# Antibody variants against an AsnC family protein

The target is an AsnC family protein: MSRSSPQGWKAEVATTLRAIQEVRQTCDNTELATVKHARKAGLSWAEIATALGVSRQAVWERWHEIDETLPKNDQWGPSALNDTASAGSAATDSSSA

The starting antibody Fv, numbered sequentially along each chain: VH: QVQLVQSGAEVKKPGASVKVSCKASGYTFTNHGMHWVRQAPGQGLEWMGYINRIGNYTKYAQNFQDRVTMTRDTSISTAYMELSRLRSDDTAVYYCARALLEGSSGGMGYWGQGTTVTVSS VL: DIVMSQSPSSLSASVGDRVTITCKSSQSLYESEISNYMLAWYQQKPGKSPKLLIYWADKLQSGVPDRFSGSGSGTDFTLTISSLQPEDFATYYCQQLYSGSTFGQGTKLEIK

Backbone model:
């Protein structure tokens, strides 16, 4: 498809917009995984916000609900994270609760 | 302008399921989660649950935990609530409501028109 | 679940009156990350969807008249209408958003 055809141009723009949305979804998923990791490692919302270049309130609003899916401290003993445990059992499993 | 347009009224028999849709427009769908709230005739508001902005977190009210499923399809900007094993006391108006903020902390800024579900033998 | 108790259940008032409605939660709704309380207030007229008035206990939603205000802390919250207008006769609900969500049972505000 070349720029010489209005129909070809519209198809190229639509394909590019879909690709942009796929990239945004990938970024959201990567950000989620990284934020979960950071929270498990003890980073504050302020530290995560600084790394993302946003306010603390914004990052807390965006992701604090996922933090609720992490086991409580009494559930996070060393045995809960052994090699046989399904660590981070998965963001997808939290939706089935 | 934010709009939430829900699917039409449903009449169901006890034991059936219902799936209500909520089509969103006027905002970036993946920036806000969706709540579902019902109201039985002459009664108050009852929160049913919440699905977050990207759909990887749900929280259901304890009363609905074993019967409700909330999903969303970002390709068509639509949220869904499915309630199974219906009984007569599930007769209500069901609302979708968009979170005011990116998370749930600010409540529900925009509401659908409501979907009447009637469960009778 | 956090229990939300509203009072009164119903209230009669005249146009121009100052009205207060209270809401009490079974536990604190404070969230340090927002330095505020996860509590909202709604208005609902018969046959209509609810309308958000107040979020985070004291923040006025866009488009809501400033005769509406919210206050309170900890477990005790108040919605105030400073000078009642004819369009304010409705049912009012508080809602906690701290742990899942729970509505109060509602307060019906009627014309005296």
């Amino acid at each position: 498809m070349s720029r010489s055809s209005p129909q070809g141009w519209k198809a190229e723009v639509a394909t590019t917009l879909r690709a942009i949305q796929e990239v945004r979804q990938t970024c959201d998923n990567t950000e989620l995984a990284t934020v979960k990791h950071a929270r498990k490692a003890g980073l504050s919302w302020a530290e995560i916000a600084t790394a993302l270049g946003v306010s603390r309130q914004a990052v807390w609003e965006r992701w604090h609900e996922i933090d609720e899916t992490l086991p409580k401290n009494d559930q996070w003993g060393p045995s809960a994270l052994n090699d046989t445990a399904s660590a981070g059992s998965a963001a997808t499993d939290s939706s089935s609760a | 302008q934010v709009q939430l347009v829900q699917s039409g009224a449903e009449v169901k028999k006890p034991g059936a399921s219902v799936k209500v849709s909520c089509k969103a427009s006027g905002y970036t769908f993946t920036n806000h989660g969706m709540h579902w709230v019902r109201q039985a005739p002459g009664q108050g508001l009852e929160w049913m649950g919440y699905i977050n902005r990207i759909g990887n977190y749900t929280k259901y009210a304890q009363n609905f935990q074993d019967r409700v499923t909330m999903t969303r399809d970002t390709s068509i900007s639509t949220a869904y609530m499915e309630l199974s094993r219906l009984r007569s006391d599930d007769t209500a108006v069901y609302y979708c409501a968009r979170a005011l903020l990116e998370g749930s902390s600010g409540g529900m800024g925009y509401w659908g028109q409501g979907t009447t579900v009637t469960v009778s033998s | 679940d956090i229990v939300m108790s509203q009072s009164p259940s119903s209230l009669s008032a005249s146009v121009g009156d100052r009205v207060t409605i209270t809401c009490k939660s079974s536990q604190s709704l404070y969230e340090s990350e927002i330095s505020n309380y996860m509590l909202a207030w709604y208005q609902q007229k018969p046959g209509k969807s609810p309308k958000l008035l107040i979020y985070w206990a004291d923040k006025l939603q866009s488009g809501v008249p400033d005769r509406f205000s919210g206050s309170g802390s900890g477990t005790d919250f108040t919605l105030t209408i400073s000078s009642l207008q004819p369009e304010d006769f409705a049912t009012y609900y508080c809602q906690q958003l701290y742990s899942g969500s729970t509505f109060g049972q509602g307060t019906k505000l009627e014309i005296k």

All structures and binding effects here are predicted by computation; none comes from an experiment.

## 1. Heavy-chain T58Y

Heavy-chain T58 lies in CDR-H2 and has no consistent contact with the target. Changing it to tyrosine is predicted to be tolerated, with no clear gain, so the starting design remains the running best. The modelled pose shifts, but the larger side chain also finds no lasting partner, which probably explains the neutral result.

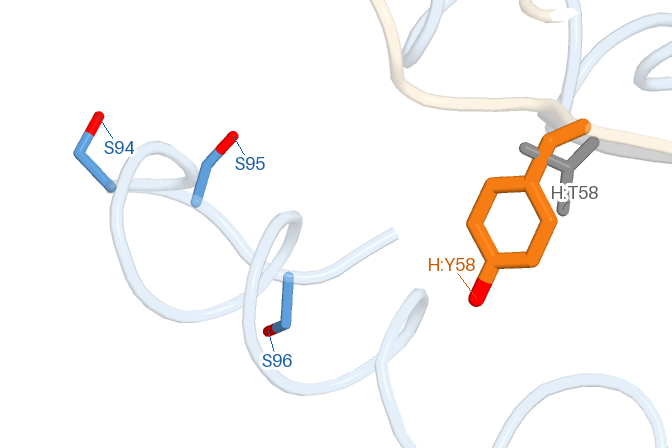
Heavy-chain T58Y with target S94, S95 and S96; in the close-ups, the old side chain is gray, the new one orange and target residues blue. The close-ups each come from a single predicted structure, whose polar contacts are dashed; some don't hold up in repeat predictions, and the text doesn't count them.

## 2. Heavy-chain S105D + light-chain E31A

Heavy-chain S105, in CDR-H3, rests against target W60 and hydrogen-bonds to target E61. Light-chain E31, in CDR-L1, touches the same tryptophan. With both mutations, computed binding goes down, and neither is kept. No reliable binding arrangement emerges. Aspartate may be repelled by target E61, and alanine may cover too little of the tryptophan, but the two effects cannot be separated.

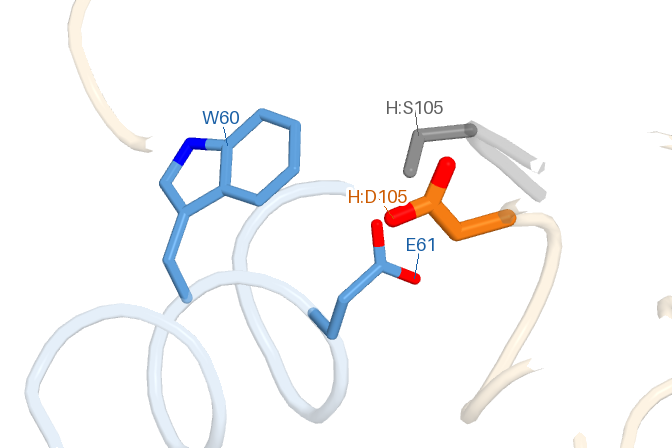
Heavy-chain S105D, overlaid on the earlier design's pose, with target W60 and E61.

## 3. Heavy-chain I54H + light-chain E33Y

Heavy-chain I54, in CDR-H2, contacts target W63. Light-chain E33, in CDR-L1, lies against target W45 and W60 and forms a salt bridge with target R56. This candidate is expected to be a weaker binder and is set aside. Its placement is too uncertain to assign contacts. Losing the charge pair could be responsible, as could putting polar histidine at a hydrophobic contact.

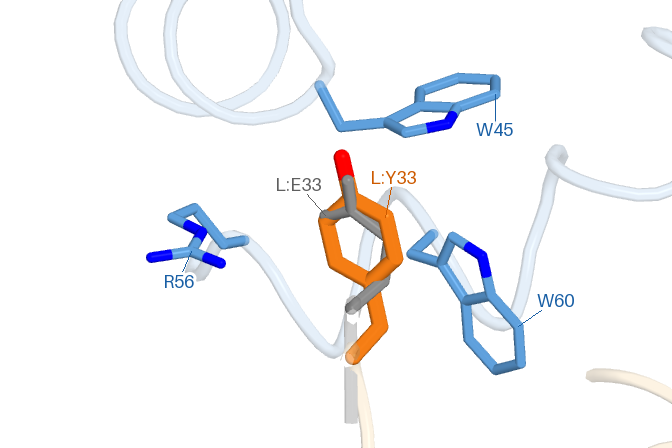
Light-chain E33Y with target W45, R56 and W60.

## 4. Heavy-chain E102Y

Heavy-chain E102, in CDR-H3, forms a salt bridge with target R62. Tyrosine here is predicted to be advantageous, and the candidate becomes the running best. The new residue lies against target E61 and R62 and makes a backbone hydrogen bond to that glutamate. A broad, neutral ring probably suits this spot because it adds contact without placing two acids side by side.

The pose also shifts. Heavy-chain R53 loses its salt bridge to target D28 and its packing against target R62, but hydrogen-bonds to the latter's backbone. Heavy-chain I54 moves from target W63 to L32, and heavy-chain Y57 settles against target E68.

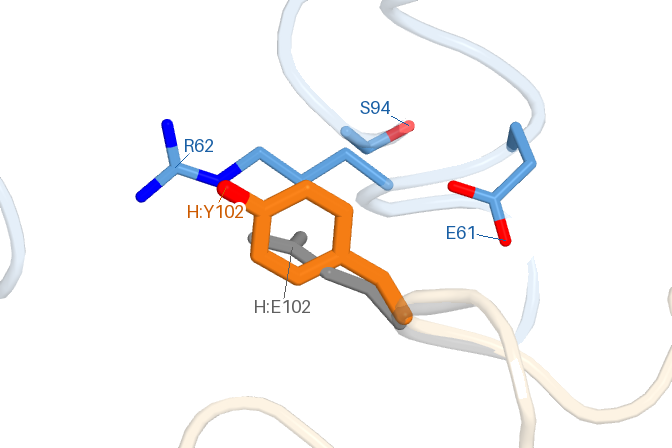
Heavy-chain E102Y with target E61, R62 and S94, the old binder overlaid on the new pose.

## 5. Heavy-chain G103L

Heavy-chain G103, the next residue in CDR-H3, makes a backbone hydrogen bond to target E61. The mutation to leucine is predicted to be severely damaging, so the running best keeps glycine. The complex cannot be modelled with confidence. A plausible cause is crowding: the loop runs close to a target helix and may have no room for a bulky side chain.

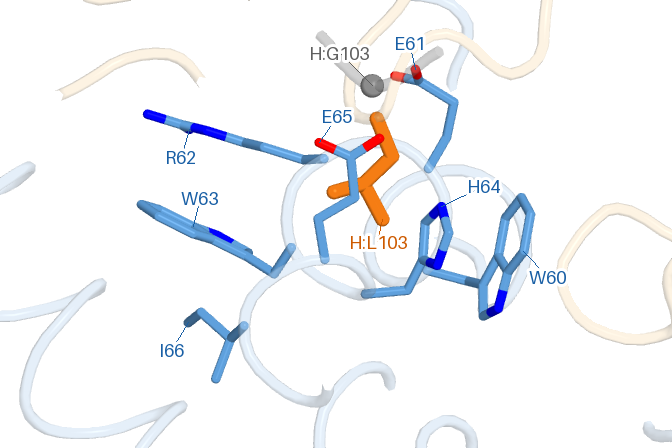
Heavy-chain G103L, placed on the earlier design's pose, with target residues W60 through I66.

## 6. Light-chain E31L

Light-chain E31 lies against target W60, and this candidate replaces it with hydrophobic leucine. Computed binding goes down sharply, and the glutamate stays. Leucine might seem a natural partner for tryptophan, and without a dependable pose the contacts do not explain the loss. The position may need a polar end as well as a carbon stem that can touch the ring.

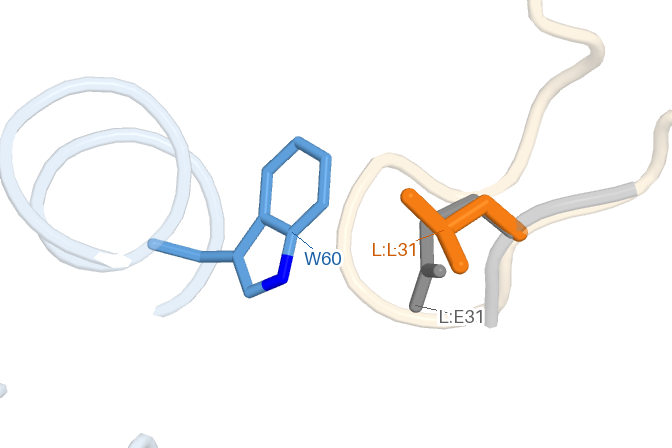
Light-chain E31L, superimposed on the earlier design's pose, with target W60.

## 7. Heavy-chain G103S

Heavy-chain G103, with its backbone hydrogen bond to target E61, now becomes serine. The candidate is expected to be a stronger binder and takes over as the running best, carrying heavy-chain E102Y + G103S. In a shifted pose, serine retains the backbone bond, adds a side-chain hydrogen bond to target E61, and fits against target E61, H64 and E65. Unlike leucine, it appears small enough for the space, and its hydroxyl is a good donor for a carboxylate.

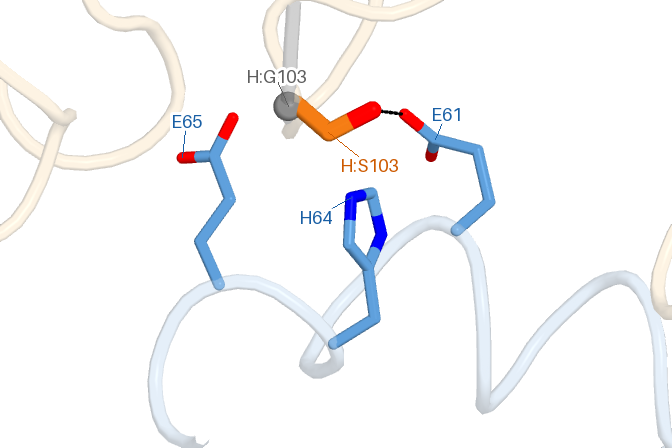
Heavy-chain G103S with target E61, H64 and E65.

## 8. Heavy-chain Y102W

Heavy-chain Y102 covers target E61 and R62 and has a backbone hydrogen bond to the glutamate. With tryptophan in its place, computed binding is essentially unchanged, and the running best retains tyrosine. Tryptophan reproduces the same contacts. This suggests that an aromatic face is the useful feature, and that the tyrosine hydroxyl is dispensable.

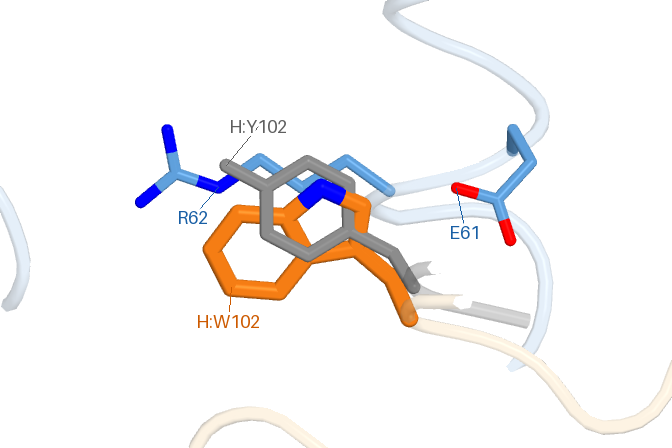
Heavy-chain Y102W with target E61 and R62.

## 9. Heavy-chain Y102D + S105Q

Both mutations fall in CDR-H3, where heavy-chain Y102 contacts target E61 and R62, and heavy-chain S105 touches target W60. The pair is expected to hurt badly and is not carried forward. No trustworthy pose is available. Aspartate removes the ring and returns a negative charge to the vicinity of target E61, while glutamine may crowd the tryptophan. Either or both could account for the drop.

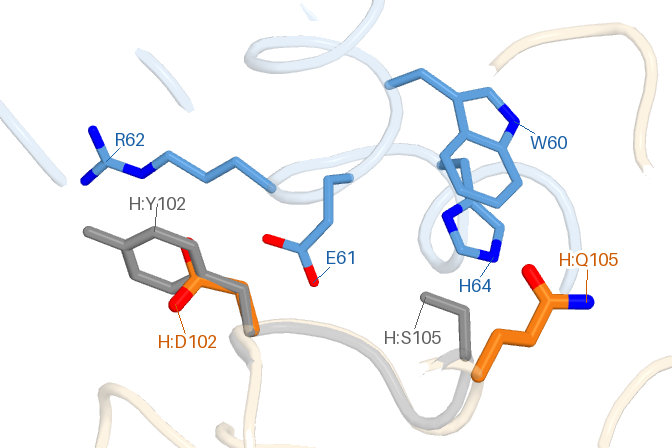
Heavy-chain Y102D + S105Q, overlaid on the earlier design's pose, with target W60, E61, R62 and H64.

## 10. Heavy-chain L101G

Heavy-chain L101, in CDR-H3, leans on target E61. Removing its side chain is predicted to be damaging, so leucine is retained. Glycine only grazes the glutamate. Although heavy-chain S105 regains a hydrogen bond to target E61, light-chain W56 loses contact with that residue, and heavy-chain R53 leaves target W63. Leucine probably provides direct packing and also steadies a loop that glycine makes more flexible.

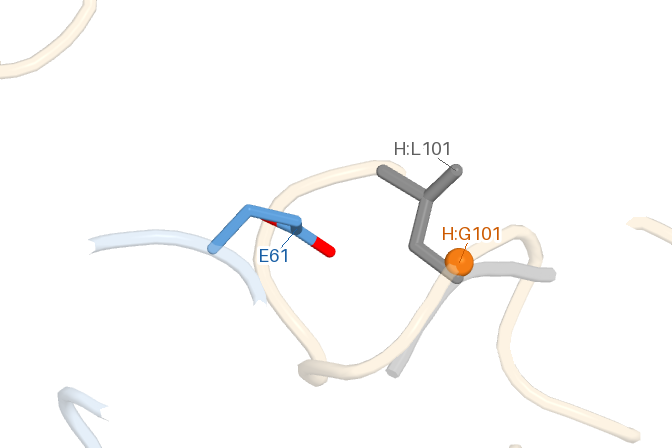
Heavy-chain L101G with target E61.

## 11. Heavy-chain I54T

In the running best, heavy-chain I54 touches target L32. Threonine keeps the branched shape but is smaller and more polar. Computed binding goes down, and the mutation is dropped. The pose shifts and leaves threonine without a persistent target contact, suggesting that this position needs enough hydrophobic surface to reach its neighbor.

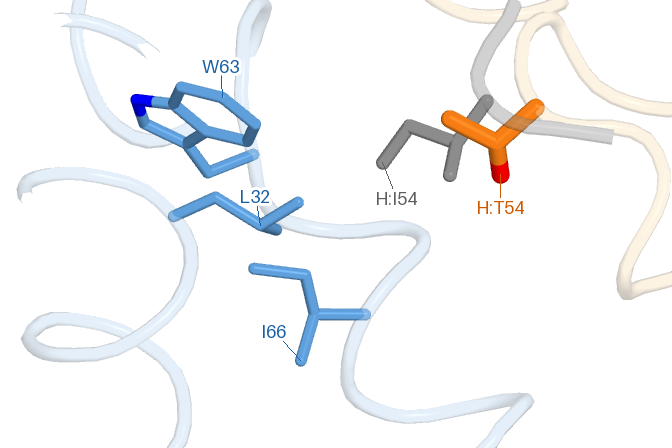
Heavy-chain I54T with target L32, W63 and I66.

## 12. Heavy-chain S103H

Heavy-chain S103 hydrogen-bonds to target E61 through both backbone and side chain, and also touches target H64 and E65. The histidine candidate is expected to be a much weaker binder, so serine stays. Its contacts cannot be assigned reliably. Histidine can donate a hydrogen bond, yet it fares poorly here, as leucine does, which points to size as the likely limit.

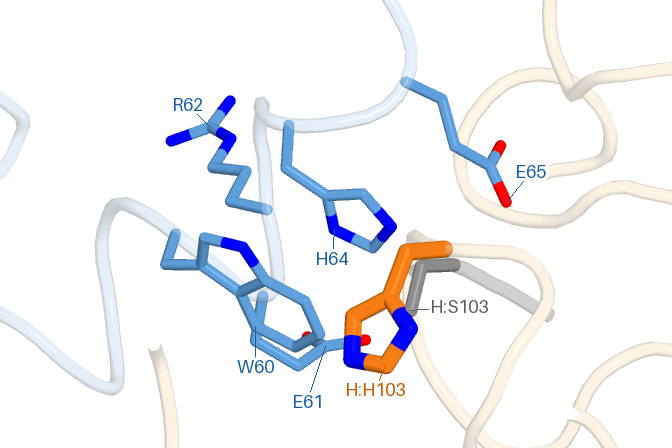
Heavy-chain S103H, placed on the earlier design's pose, with target W60, E61, R62, H64 and E65.

## 13. Light-chain I34V

Light-chain I34, in CDR-L1, sits against target Q57 and W60. Shortening it to valine is predicted to be tolerated but no improvement, leaving the running best unchanged. Valine reaches both target residues, although light-chain M38 loses its contact with target W60. The extra carbon of isoleucine seems to matter little.

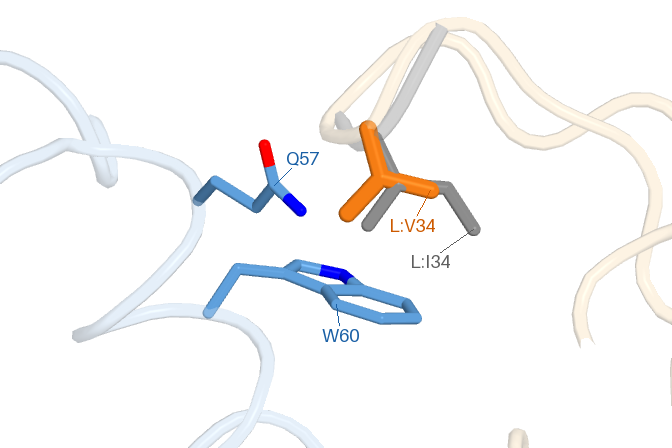
Light-chain I34V with target Q57 and W60, the old binder overlaid on the new pose.

## 14. Light-chain I34L

Light-chain I34, still against target Q57 and W60, is exchanged for its isomer leucine. Computed binding stays about level, and isoleucine is kept. Leucine touches target W60, but both it and light-chain W56 lose contact with target Q57. All three aliphatic residues reach the tryptophan, so that is probably the more important partner.

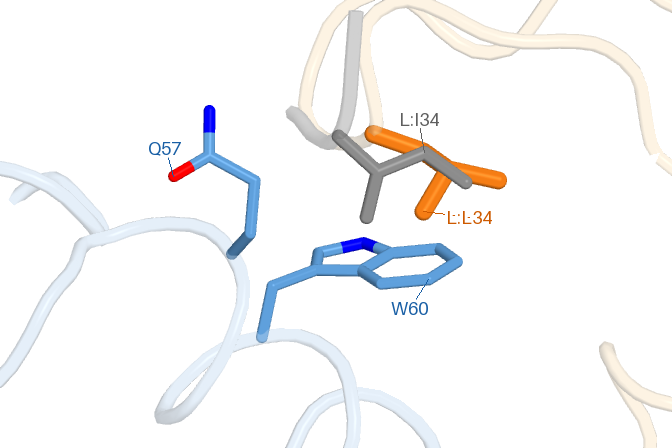
Light-chain I34L with target Q57 and W60.

## 15. Heavy-chain Y57K + light-chain M38L

Heavy-chain Y57, in CDR-H2, rests on target E68, while light-chain M38, in CDR-L1, contacts target W60. Together the mutations are expected to help, and this candidate becomes the running best. Each new residue keeps its predecessor's partner. Heavy-chain N52 gains a hydrogen bond to target E68, and heavy-chain I54 trades target L32 for W63 and E65.

Lysine may complement the acidic surface, although it forms no modelled salt bridge, and leucine may fit the tryptophan with less flexibility than methionine. Neither mutation is tested alone, so the gain belongs to the pair.

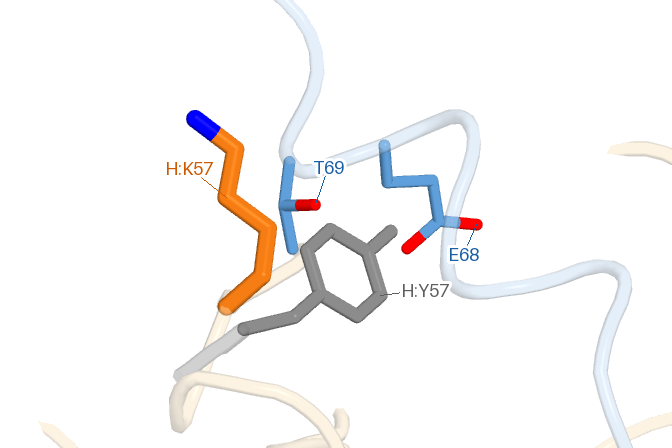
Heavy-chain Y57K with target E68 and T69.

## The overall best design

Candidate 15 ranks highest, combining heavy-chain Y57K + E102Y + G103S with light-chain M38L. It is expected to be a much stronger binder than the starting design, and its interface is modelled with moderate confidence.

Its sequence is: VH: QVQLVQSGAEVKKPGASVKVSCKASGYTFTNHGMHWVRQAPGQGLEWMGYINRIGNKTKYAQNFQDRVTMTRDTSISTAYMELSRLRSDDTAVYYCARALLYSSSGGMGYWGQGTTVTVSS VL: DIVMSQSPSSLSASVGDRVTITCKSSQSLYESEISNYLLAWYQQKPGKSPKLLIYWADKLQSGVPDRFSGSGSGTDFTLTISSLQPEDFATYYCQQLYSGSTFGQGTKLEIK

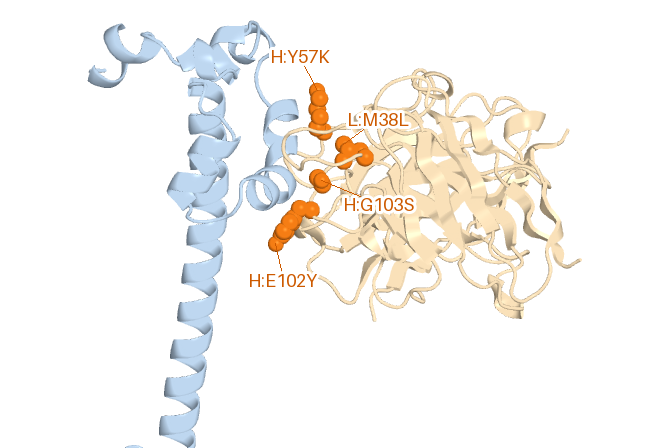
The whole final complex, with the target pale blue, the binder pale orange and side chains that differ from the start as orange spheres.

## What this target wants from a binder

The predictions favor a close fit between CDR-H3 and the helical surface around target E61, R62 and E65. On the heavy chain, this means leucine at 101 for packing, an aromatic ring at 102 and a small hydrogen-bond donor, serine, at 103. Heavy-chain S104 and Y50 hydrogen-bond to target E65, though neither is varied.

Around target W60, the favored light chain keeps E31, has an aliphatic residue at 34, and retains E33 to pair with target R56. In CDR-H2, the models favor hydrophobic heavy-chain I54 near target W63 and I66, and they place heavy-chain N52, K57 and K59 around acidic target E68, with the last forming a salt bridge. Support for heavy-chain K57 and light-chain L38 applies only to their combination.

The predictions argue against bulk at heavy-chain 103, glycine at heavy-chain 101, threonine at heavy-chain 54 and leucine at light-chain 31. Adding acids beside target E61, enlarging heavy-chain S105 and removing the salt bridge to target R56 also look unfavorable, although those warnings rest on paired mutations.